# Fitting an antibody to a plasmid stabilization protein

How can antibody loops grip a surface that mixes greasy side chains with acids and exposed backbone? Burying nonpolar surface is favorable, but stripping water from a polar group costs energy unless a new partner replaces it. A site formed by helices and a strand on a plasmid stabilization system protein from Planctomycetia poses this problem.

The target: MGLQLRILPRAEHDAQAINDYLYQRTAEGAQRWWLAFEAAVALAAELPQACGLAPEGEATPFEVRQFLFKTRRGRTYRGLFVTVGDELRVLRVRGPGQPPLSEDELA

The starting antibody Fv: VH: QVQLKESGPGLVQPSQTLSLTCTVSGFSVTILSVNWVRQATGRGLEWMGGVFYDGELSYNSALKSRLTITRDTSKSQVFLKMHSLQSEDTATYYCARPLRLLREFRYILGAWGQGTTVTVSS VL: DIQMTQSPASLSASLGETVTIECRASEDISGKLAWYQQKPGKSPQLLIYNAKVLNTGVPSRFSGSGSGTQYSLKINSLQSEDVASYFCQHSYKTPSTFGGGTKLELK

Predicted structure:
């Protein structure tokens, strides 16, 4: 039983910015990142309860979860999401080592 | 590797409805997005419309009055129906997947089916 | 609708030559331009998107340039497998439209 995926505008901007940065280093690395991102977000929509809670959720009145994915060399990226009805909404995409977002940054 | 395959009738009579199926493999059904593009002999490529991962539809306004795109995500299939066929609808019809999931890539076509030729006989 | 005008409609070139194909949009498309290659009897294949970004697996002898309304595809050191029709496409707004194509042949 999967949820309907919806990637919100801030998350789209985040993903594009990360990929633009990676593309400057290698086109192959940027492509691998897209494949990993798309696989992870699809899995999160299929199994949202298998995704852990995000630390950002402590600053909000609602549950924020995260899906994790890696590129080569073990660098971990995070997709932050909420569930609303039968939708999984991706709020933000975070690069390696970025600090937790404030509630204002999640909107 | 993502693969797309069009199927449907090769020959259709004028005024009838065209029904085509695009079957997608090697790709998660959760993020199923497909555009339809046609190519008539001696004419260029024409984007017809698409359905995106979130279920949003987009149609070429020139075709919208007679075109319906639907999907069955459980079967990884997208369907095209076009009413009131005429001889100028004779073309090779392609389904194609956006290069990436994000909205700004919806119309950049990264993977194409082999195409299916439809002839509308007079 | 944005009209895409390609030139030339056809061209002949020798192996090893550099060829340039032009594409003009009827209004500013902010670099949202793609190039496709279609070999005889085959489906189109994406070469370049966003005016100058090579798709994965595309040889580096292909390059794209331009901005605003004027764009070019360049093929350095033409090879026999480059015999094809080439199409530009904008992805700036709906409807997305294609140029009329350029048929490239060997002399």
């Amino acid at each position: 039983m999967g949820l309907q995926l919806r990637i919100l505008p801030r998350a789209e901007h985040d993903a594009q910015a990360i990929n633009d940065y990676l593309y400057q280093r290698t086109a192959e690395g940027a492509q691998r990142w897209w494949l990993a991102f798309e696989a992870a977000v699809a899995l999160a929509a299929e199994l949202p309860q298998a995704c852990g809670l995000a630390p950002e959720g402590e600053a909000t009145p609602f549950e924020v979860r995260q899906f994790l994915f890696k590129t080569r060399r073990g660098r971990t990226y995070r997709g932050l999401f909420v569930t609303v009805g039968d939708e999984l909404r991706v709020l933000r995409v975070r690069g390696p080592g970025q600090p937790p977002l404030s509630e204002d940054e999640l909107a | 590797q993502v693969q797309l395959k069009e199927s449907g009738p090769g020959l259709v009579q004028p005024s009838q409805t065209l029904s085509l199926t695009c079957t997608v493999s090697g790709f998660s059904v959760t993020i199923l997005s497909v555009n339809w593009v046609r190519q008539a002999t001696g004419r260029g490529l024409e984007w017809m419309g698409g359905v995106f991962y979130d279920g949003e539809l987009s149609y070429n306004s020139a075709l919208k009055s007679r075109l319906t795109i639907t999907r069955d995500t459980s079967k990884s299939q997208v369907f095209l129906k076009m009413h009131s066929l005429q001889s100028e609808d004779t073309a090779t019809y392609y389904c194609a997947r956006p290069l990436r999931l994000l909205r700004e890539f919806r119309y950049i076509l990264g993977a194409w089916g082999q195409g299916t030729t439809v002839t509308v006989s007079s | 609708d944005i009209q895409m005008t390609q030139s030339p409609a056809s061209l002949s070139a020798s192996l090893g030559e550099t060829v340039t194909i032009e594409c003009r949009a009827s209004e500013d498309i902010s670099g949202k331009l793609a190039w496709y290659q279609q070999k005889p009897g085959k489906s189109p294949q994406l070469l370049i998107y966003n005016a100058k970004v090579l798709n994965t697996g595309v040889p580096s002898r292909f390059s794209g340039s331009g901005s605003g309304t004027q764009y070019s595809l360049k093929i350095n050191s033409l090879q026999s497998e480059d015999v094809a029709s080439y199409f530009c496409q904008h992805s700036y707004k709906t409807p997305s439209t294609f140029g009329g194509g350029t048929k490239l042949e060997l002399k």

Numbering is sequential along each chain. Antibody residues are labelled VH or VL, and unlabelled residues belong to the target. All structures and effects on binding here come from computation, not experiment. Each design is built on and compared with the baseline, the best design so far.

## The loops around the helices

The first design combines VH L99→G, VH E104→D and VL S30→D. Of these residues, only VH E104 reaches the target, brushing Q16. Predicted binding is essentially unchanged. VH D104 loses that touch, VH G99 grazes E38, and VH R100 trades a hydrogen bond with Q31 for one with N19. Such gains and losses may cancel, and the baseline stays.

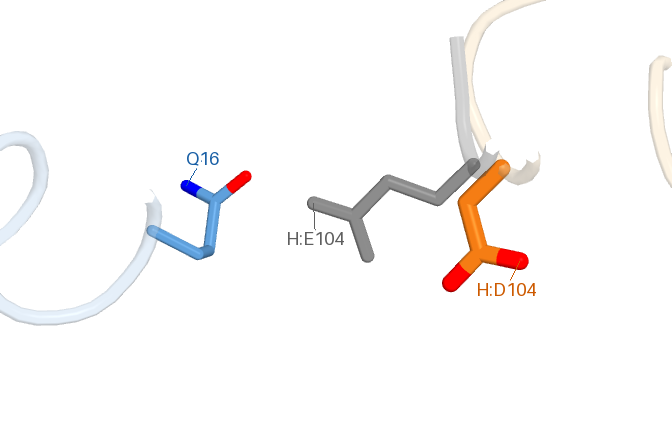
VH E104→D near Q16, with the old side chain gray, the new one orange and target residues blue. In every panel, a dashed line is a polar contact in that particular model; only those that persist from model to model count as bonds in the text.

Next, VL S30→D, still away from the target, joins VH T30→R, whose threonine rests on A42. Predicted binding is improved, and both mutations enter the baseline. VH R30 packs against G2, A42 and A45, hydrogen-bonds to the L3 backbone and forms a salt bridge with E46. Its reach and positive charge plausibly explain the gain, although it is not tested alone.

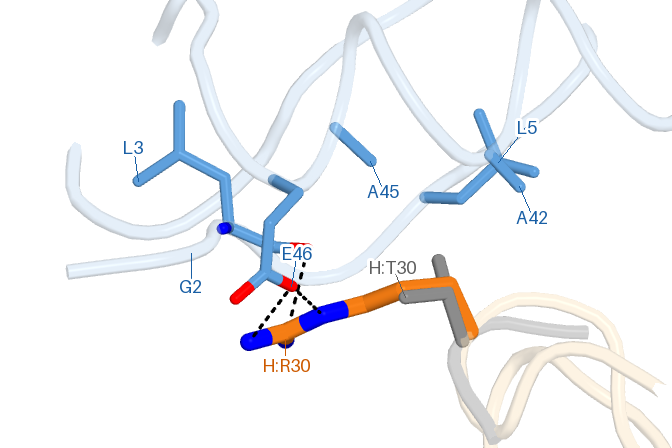
VH T30→R with G2, L3, A42, A45 and E46.

VH S28→M and VH L101→P alter a serine that skims A42 and a leucine that packs on I7 and E38, its backbone hydrogen-bonding to the latter. The pair is predicted to destabilize the complex greatly. VH M28 lies against E38 and A39, and VH P101 contacts I7, W34 and E38, but the hydrogen bond is gone. Proline has no backbone NH to donate and may also distort the loop.

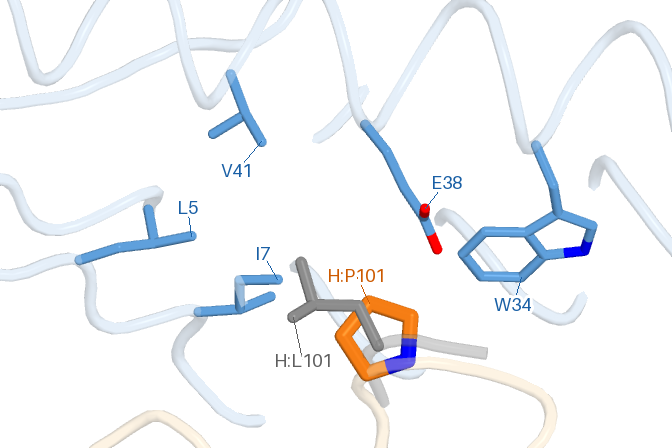
VH L101→P with I7, W34 and E38.

Another design makes VH S28→E, VH R30→E and VH R103→Q. The serine is near A42, VH R30 engages L3 and E46, and the VH R103 backbone bonds to E12. Predicted binding is sharply reduced. VH Q103 keeps its bond, but the new glutamates only graze the target. Placing an acid beside E46 probably turns attraction into repulsion.

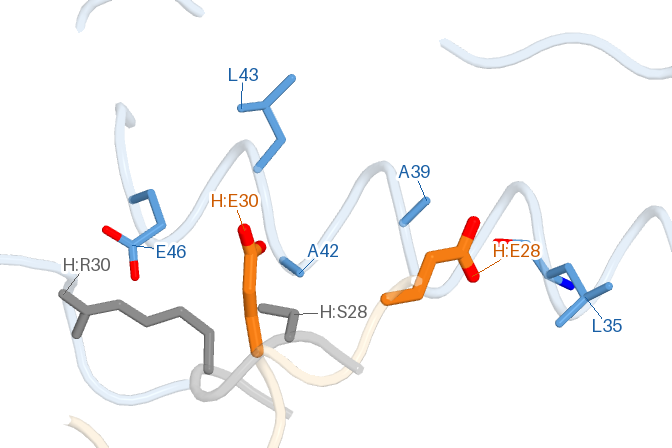
VH R30→E and VH S28→E near L35, A42 and E46, with the old binder laid onto the new pose.

## The light-chain edge and heavy-chain loops

VL V53→F and VL T56→L enlarge residues that lie against Y23 and just reach Q31, respectively. Predicted binding is about unchanged, so neither is kept. VL F53 still meets Y23, VL L56 packs on E28 and Q31, and the VL L54 backbone gains a hydrogen bond to Y23. Extra contact at this edge seems worth little.

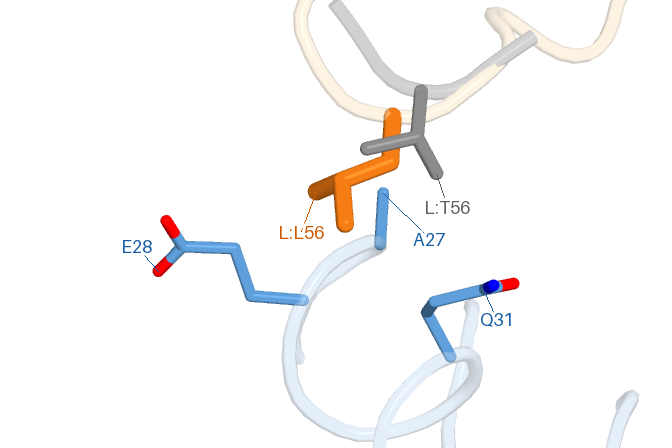
VL T56→L with A27, E28 and Q31.

VH I31→R and VH L101→N replace an isoleucine lying on E38 and A42 and the leucine contacting I7 and E38. Together they are predicted to destabilize the complex severely. No reliable binding arrangement emerges, so new contacts cannot be read. Polar groups may be poor substitutes for this nonpolar packing.

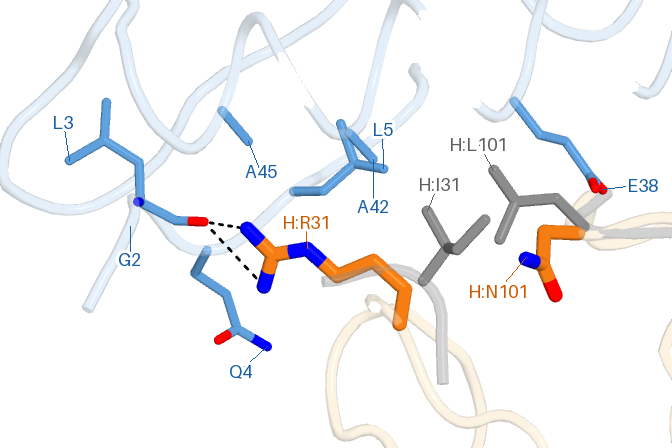
VH I31→R and VH L101→N with L3, L5, E38 and A42.

VH R30→E, at the arginine paired with E46, now comes with VH D54→L, at an aspartate skimming Q4, L5 and R6. Predicted binding is greatly reduced, and the antibody's placement is uncertain. Both designs with this charge reversal fare badly, which suggests that the acidic neighborhood disfavors glutamate, though other mutations accompany it each time.

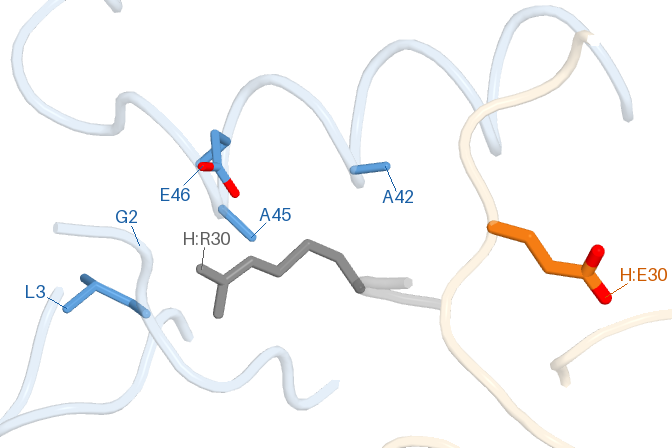
VH R30→E near L3, A42 and E46, with the variant laid onto the earlier design's pose.

VH R100→H and VH R103→K change one arginine resting on W34 and another whose backbone bonds to E12. Predicted binding remains practically unchanged, as does the baseline. VH H100 still covers W34, which VH F105 now also meets, while VH K103 only brushes E12. A flat imidazole can apparently stand in for arginine against tryptophan.

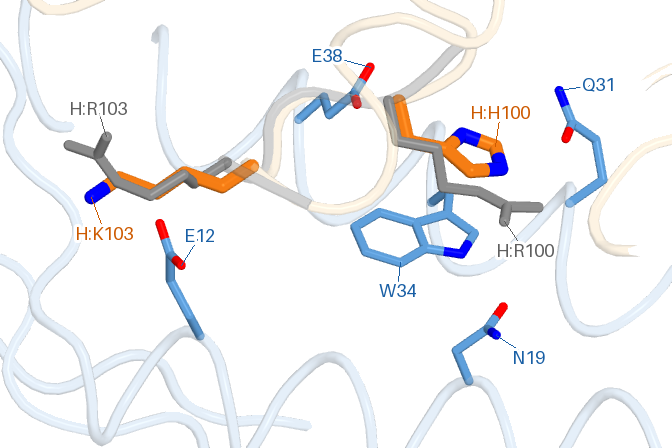
VH R100→H and VH R103→K with E12 and W34.

VH I31→R returns, this time with VH R103→Y and VL V53→M. The old residues contact E38 and A42, E12, and Y23, respectively. Predicted binding is reduced. VH Y103 and VL M53 preserve their contacts. VH R31 reaches the L3 backbone and E46, while VH R30 loses its packing on G2, A42 and A45, so the adjacent arginines may compete for one site. The milder loss here hints that VH L101→N contributed to the earlier, larger one.

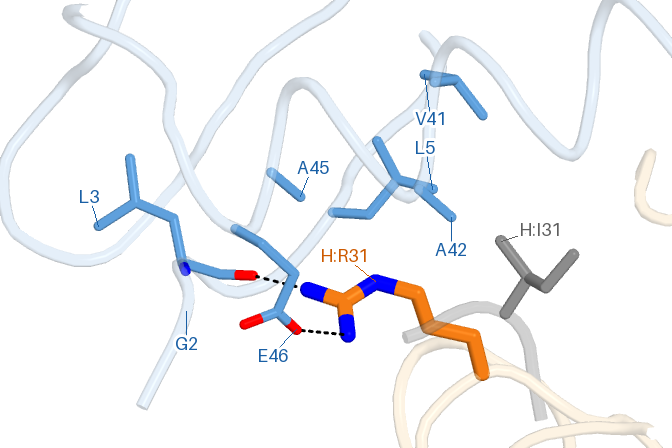
VH I31→R with L3, A42, A45 and E46.

## Around W34 and Y23

The following design joins VH R100→H, at the W34 contact, with VH L99→P and VL K93→S, where neither residue has a lasting target contact. The combination is predicted to stabilize the complex and becomes the baseline. VH H100 both packs on and hydrogen-bonds to W34, VH P99 grazes E38, and VH F105 meets W34, although VH R97 loses its salt bridge with E38. Histidine brought no net gain earlier, so proline may help by shaping the loop, but the contributions cannot be separated.

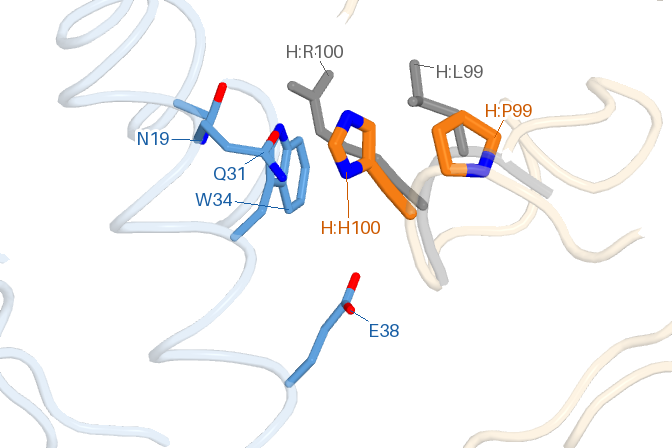
VH R100→H and VH L99→P with W34 and E38.

VH E104→D shortens a side chain brushing E12 and Q16, while VL V53→T adds a hydroxyl where valine meets Y23. Predicted binding is effectively unchanged, and neither is adopted. VH D104 falls out of contact and VL T53 stays against Y23. The glutamate's light touch appears dispensable, and threonine is close to valine in shape.

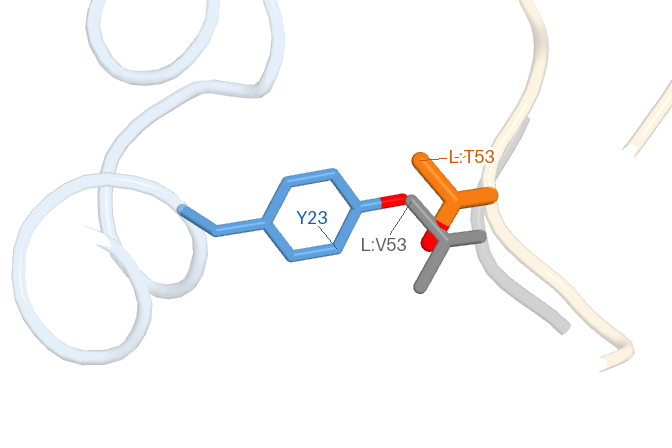
VL V53→T beside Y23.

VL V53→T, at the same Y23 contact, is then combined with VH V29→L and VH F105→S. VH V29 has no persistent target contact, whereas VH F105 leans on W34. Predicted binding is improved, and all three join the baseline. VL T53 keeps Y23, but neither new VH side chain holds the target. Elsewhere, VH R97 regains E38, VH I31 packs on L5, and VH R30 bonds to the G2 backbone while loosening from E46. The benefit may come indirectly, through loop adjustment.

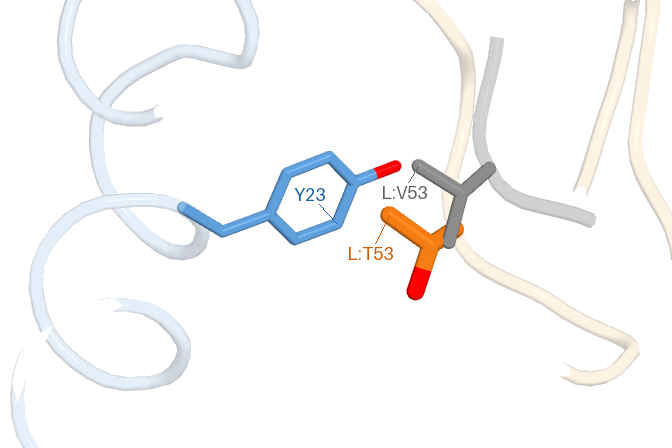
VL V53→T against Y23.

## The strand and the groove beside it

VH Y53→E, VH R97→N and VL L54→W come next. The tyrosine packs on L5 and hydrogen-bonds to the I7 backbone, the arginine pairs with E38, and the leucine contacts Y23. Predicted binding is strongly reduced. VH E53 makes only a backbone bond to Q4, VH N97 loses E38, and VH L101 leaves I7. VL W54 keeps the backbone bond to Y23 and reaches A27. Losing both the strand packing and the salt bridge is a likely cause.

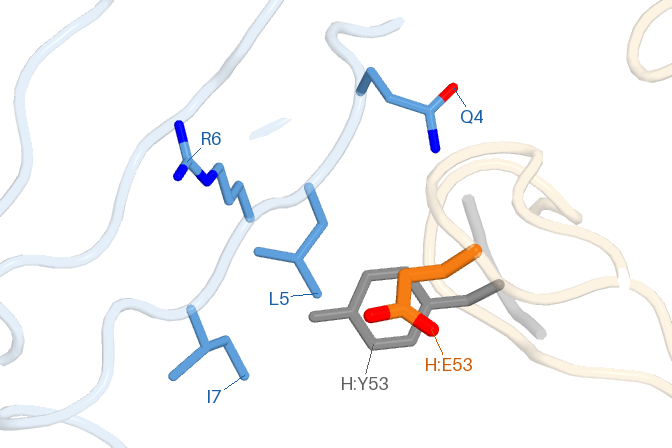
VH Y53→E with Q4, L5, R6 and I7.

VH I31→F, VH Y53→V and VH L101→I reshape the nonpolar contacts. The isoleucine covers L5, V41 and A42, the tyrosine holds L5 and I7, and the leucine meets I7, W34 and F37. This design is predicted to destabilize the complex substantially. VH F31 exchanges V41 for A45, VH V53 has only a backbone bond to Q4, and VH I101 slips off I7 and W34. All three are hydrophobic, so shape and the tyrosine's hydrogen bond probably matter too.

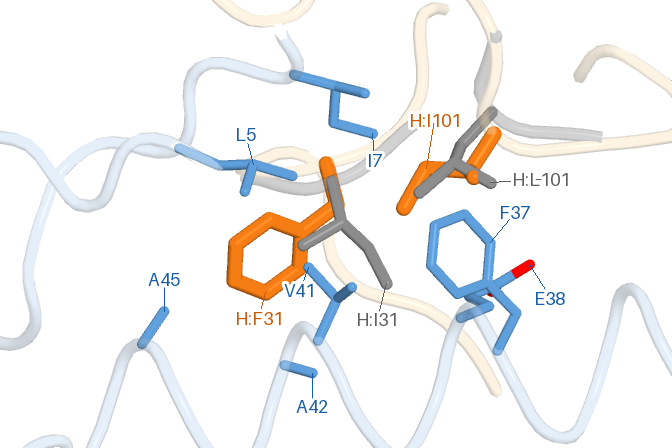
VH L101→I and VH I31→F with L5, I7, F37, V41 and A42.

VH L32→N, VH L102→V and VL Y49→E change a leucine on E38, another spanning E12, A15, Q16 and W34, and a framework tyrosine grazing W34. Predicted binding is reduced by a wide margin. VH N32 and VL E49 lose contact, VH V102 no longer packs on A15 or Q16, and the VH R97 salt bridge disappears. Valine may be too short to fill the space, though the other losses could matter as much.

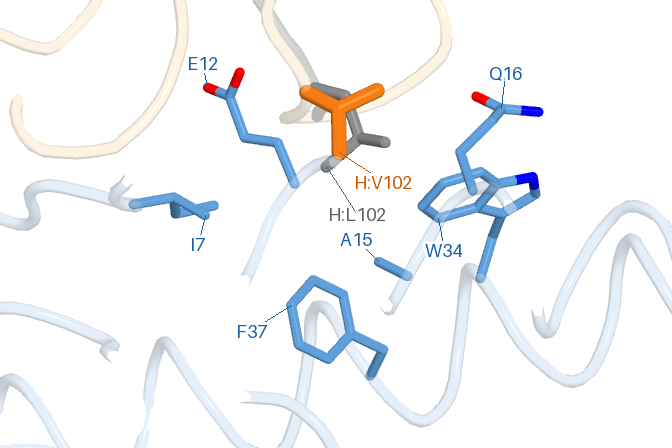
VH L102→V with E12, A15, Q16 and W34.

VH R97→H, VH L102→H and VH E104→L alter the E38 salt bridge, the leucine between A15 and W34, and a glancing contact with E12 and Q16. Predicted binding is heavily reduced, with no trustworthy bound structure. Histidine, usually neutral, may replace neither arginine's charge nor leucine's nonpolar fit.

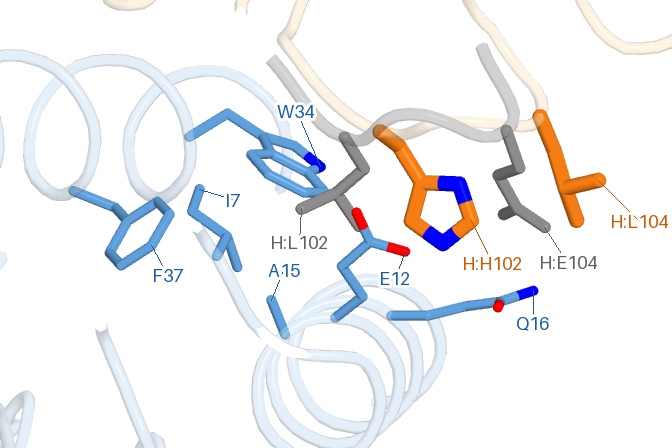
VH L102→H and VH E104→L with E12, A15, Q16 and W34.

VH Y53→H, VH L102→Y and VH R103→W replace the tyrosine on L5 and I7, that same leucine, and the arginine bonded through its backbone to E12. They are predicted to destabilize the complex drastically. No dependable pose is available to explain why, but bulky rings might crowd the space that leucine fits.

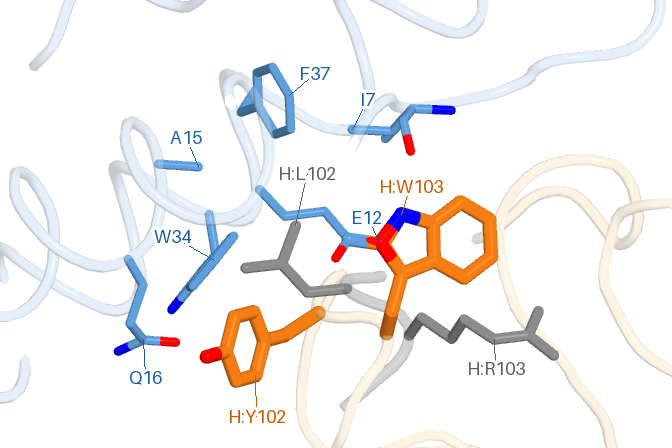
VH L102→Y and VH R103→W with E12, A15, Q16 and W34.

## The whole interface

The best design carries VH V29→L, T30→R, L99→P, R100→H and F105→S, plus VL S30→D, V53→T and K93→S. Its interface is confidently modelled, and its predicted binding is greatly improved over the start.

Its sequence: VH: QVQLKESGPGLVQPSQTLSLTCTVSGFSLRILSVNWVRQATGRGLEWMGGVFYDGELSYNSALKSRLTITRDTSKSQVFLKMHSLQSEDTATYYCARPPHLLRESRYILGAWGQGTTVTVSS VL: DIQMTQSPASLSASLGETVTIECRASEDIDGKLAWYQQKPGKSPQLLIYNAKTLNTGVPSRFSGSGSGTQYSLKINSLQSEDVASYFCQHSYSTPSTFGGGTKLELK

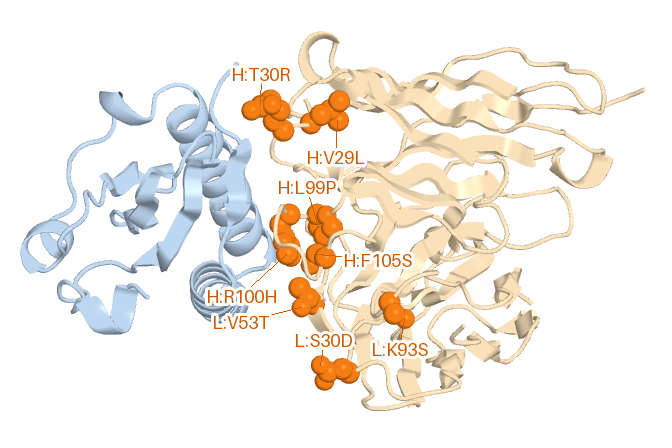
The final complex, with the target pale blue, the antibody pale orange and side chains that differ from the start as orange spheres.

Because mutations come in groups, preferences at single positions are inferences. The predictions favor a closely fitted nonpolar center: VH L101 against I7, W34 and F37, VH L102 between A15 and W34, and VH I31 over L5, V41 and A42. Beside it, they favor tyrosine at VH 53 to cover L5 and bond to the I7 backbone, and a flat histidine or arginine at VH 100 against W34.

At the polar rim, they favor arginine at VH 30, reaching the G2 and L3 backbone, and at VH 97, facing E38, although neither keeps a salt bridge in every improved design. VL 53 tolerates varied side chains against Y23, and added bulk at that edge brings no predicted gain.

The predictions argue against an acid at VH 30, a second arginine at VH 31, replacing VH Y53, and changing the shape or polarity of VH L101 and VH L102.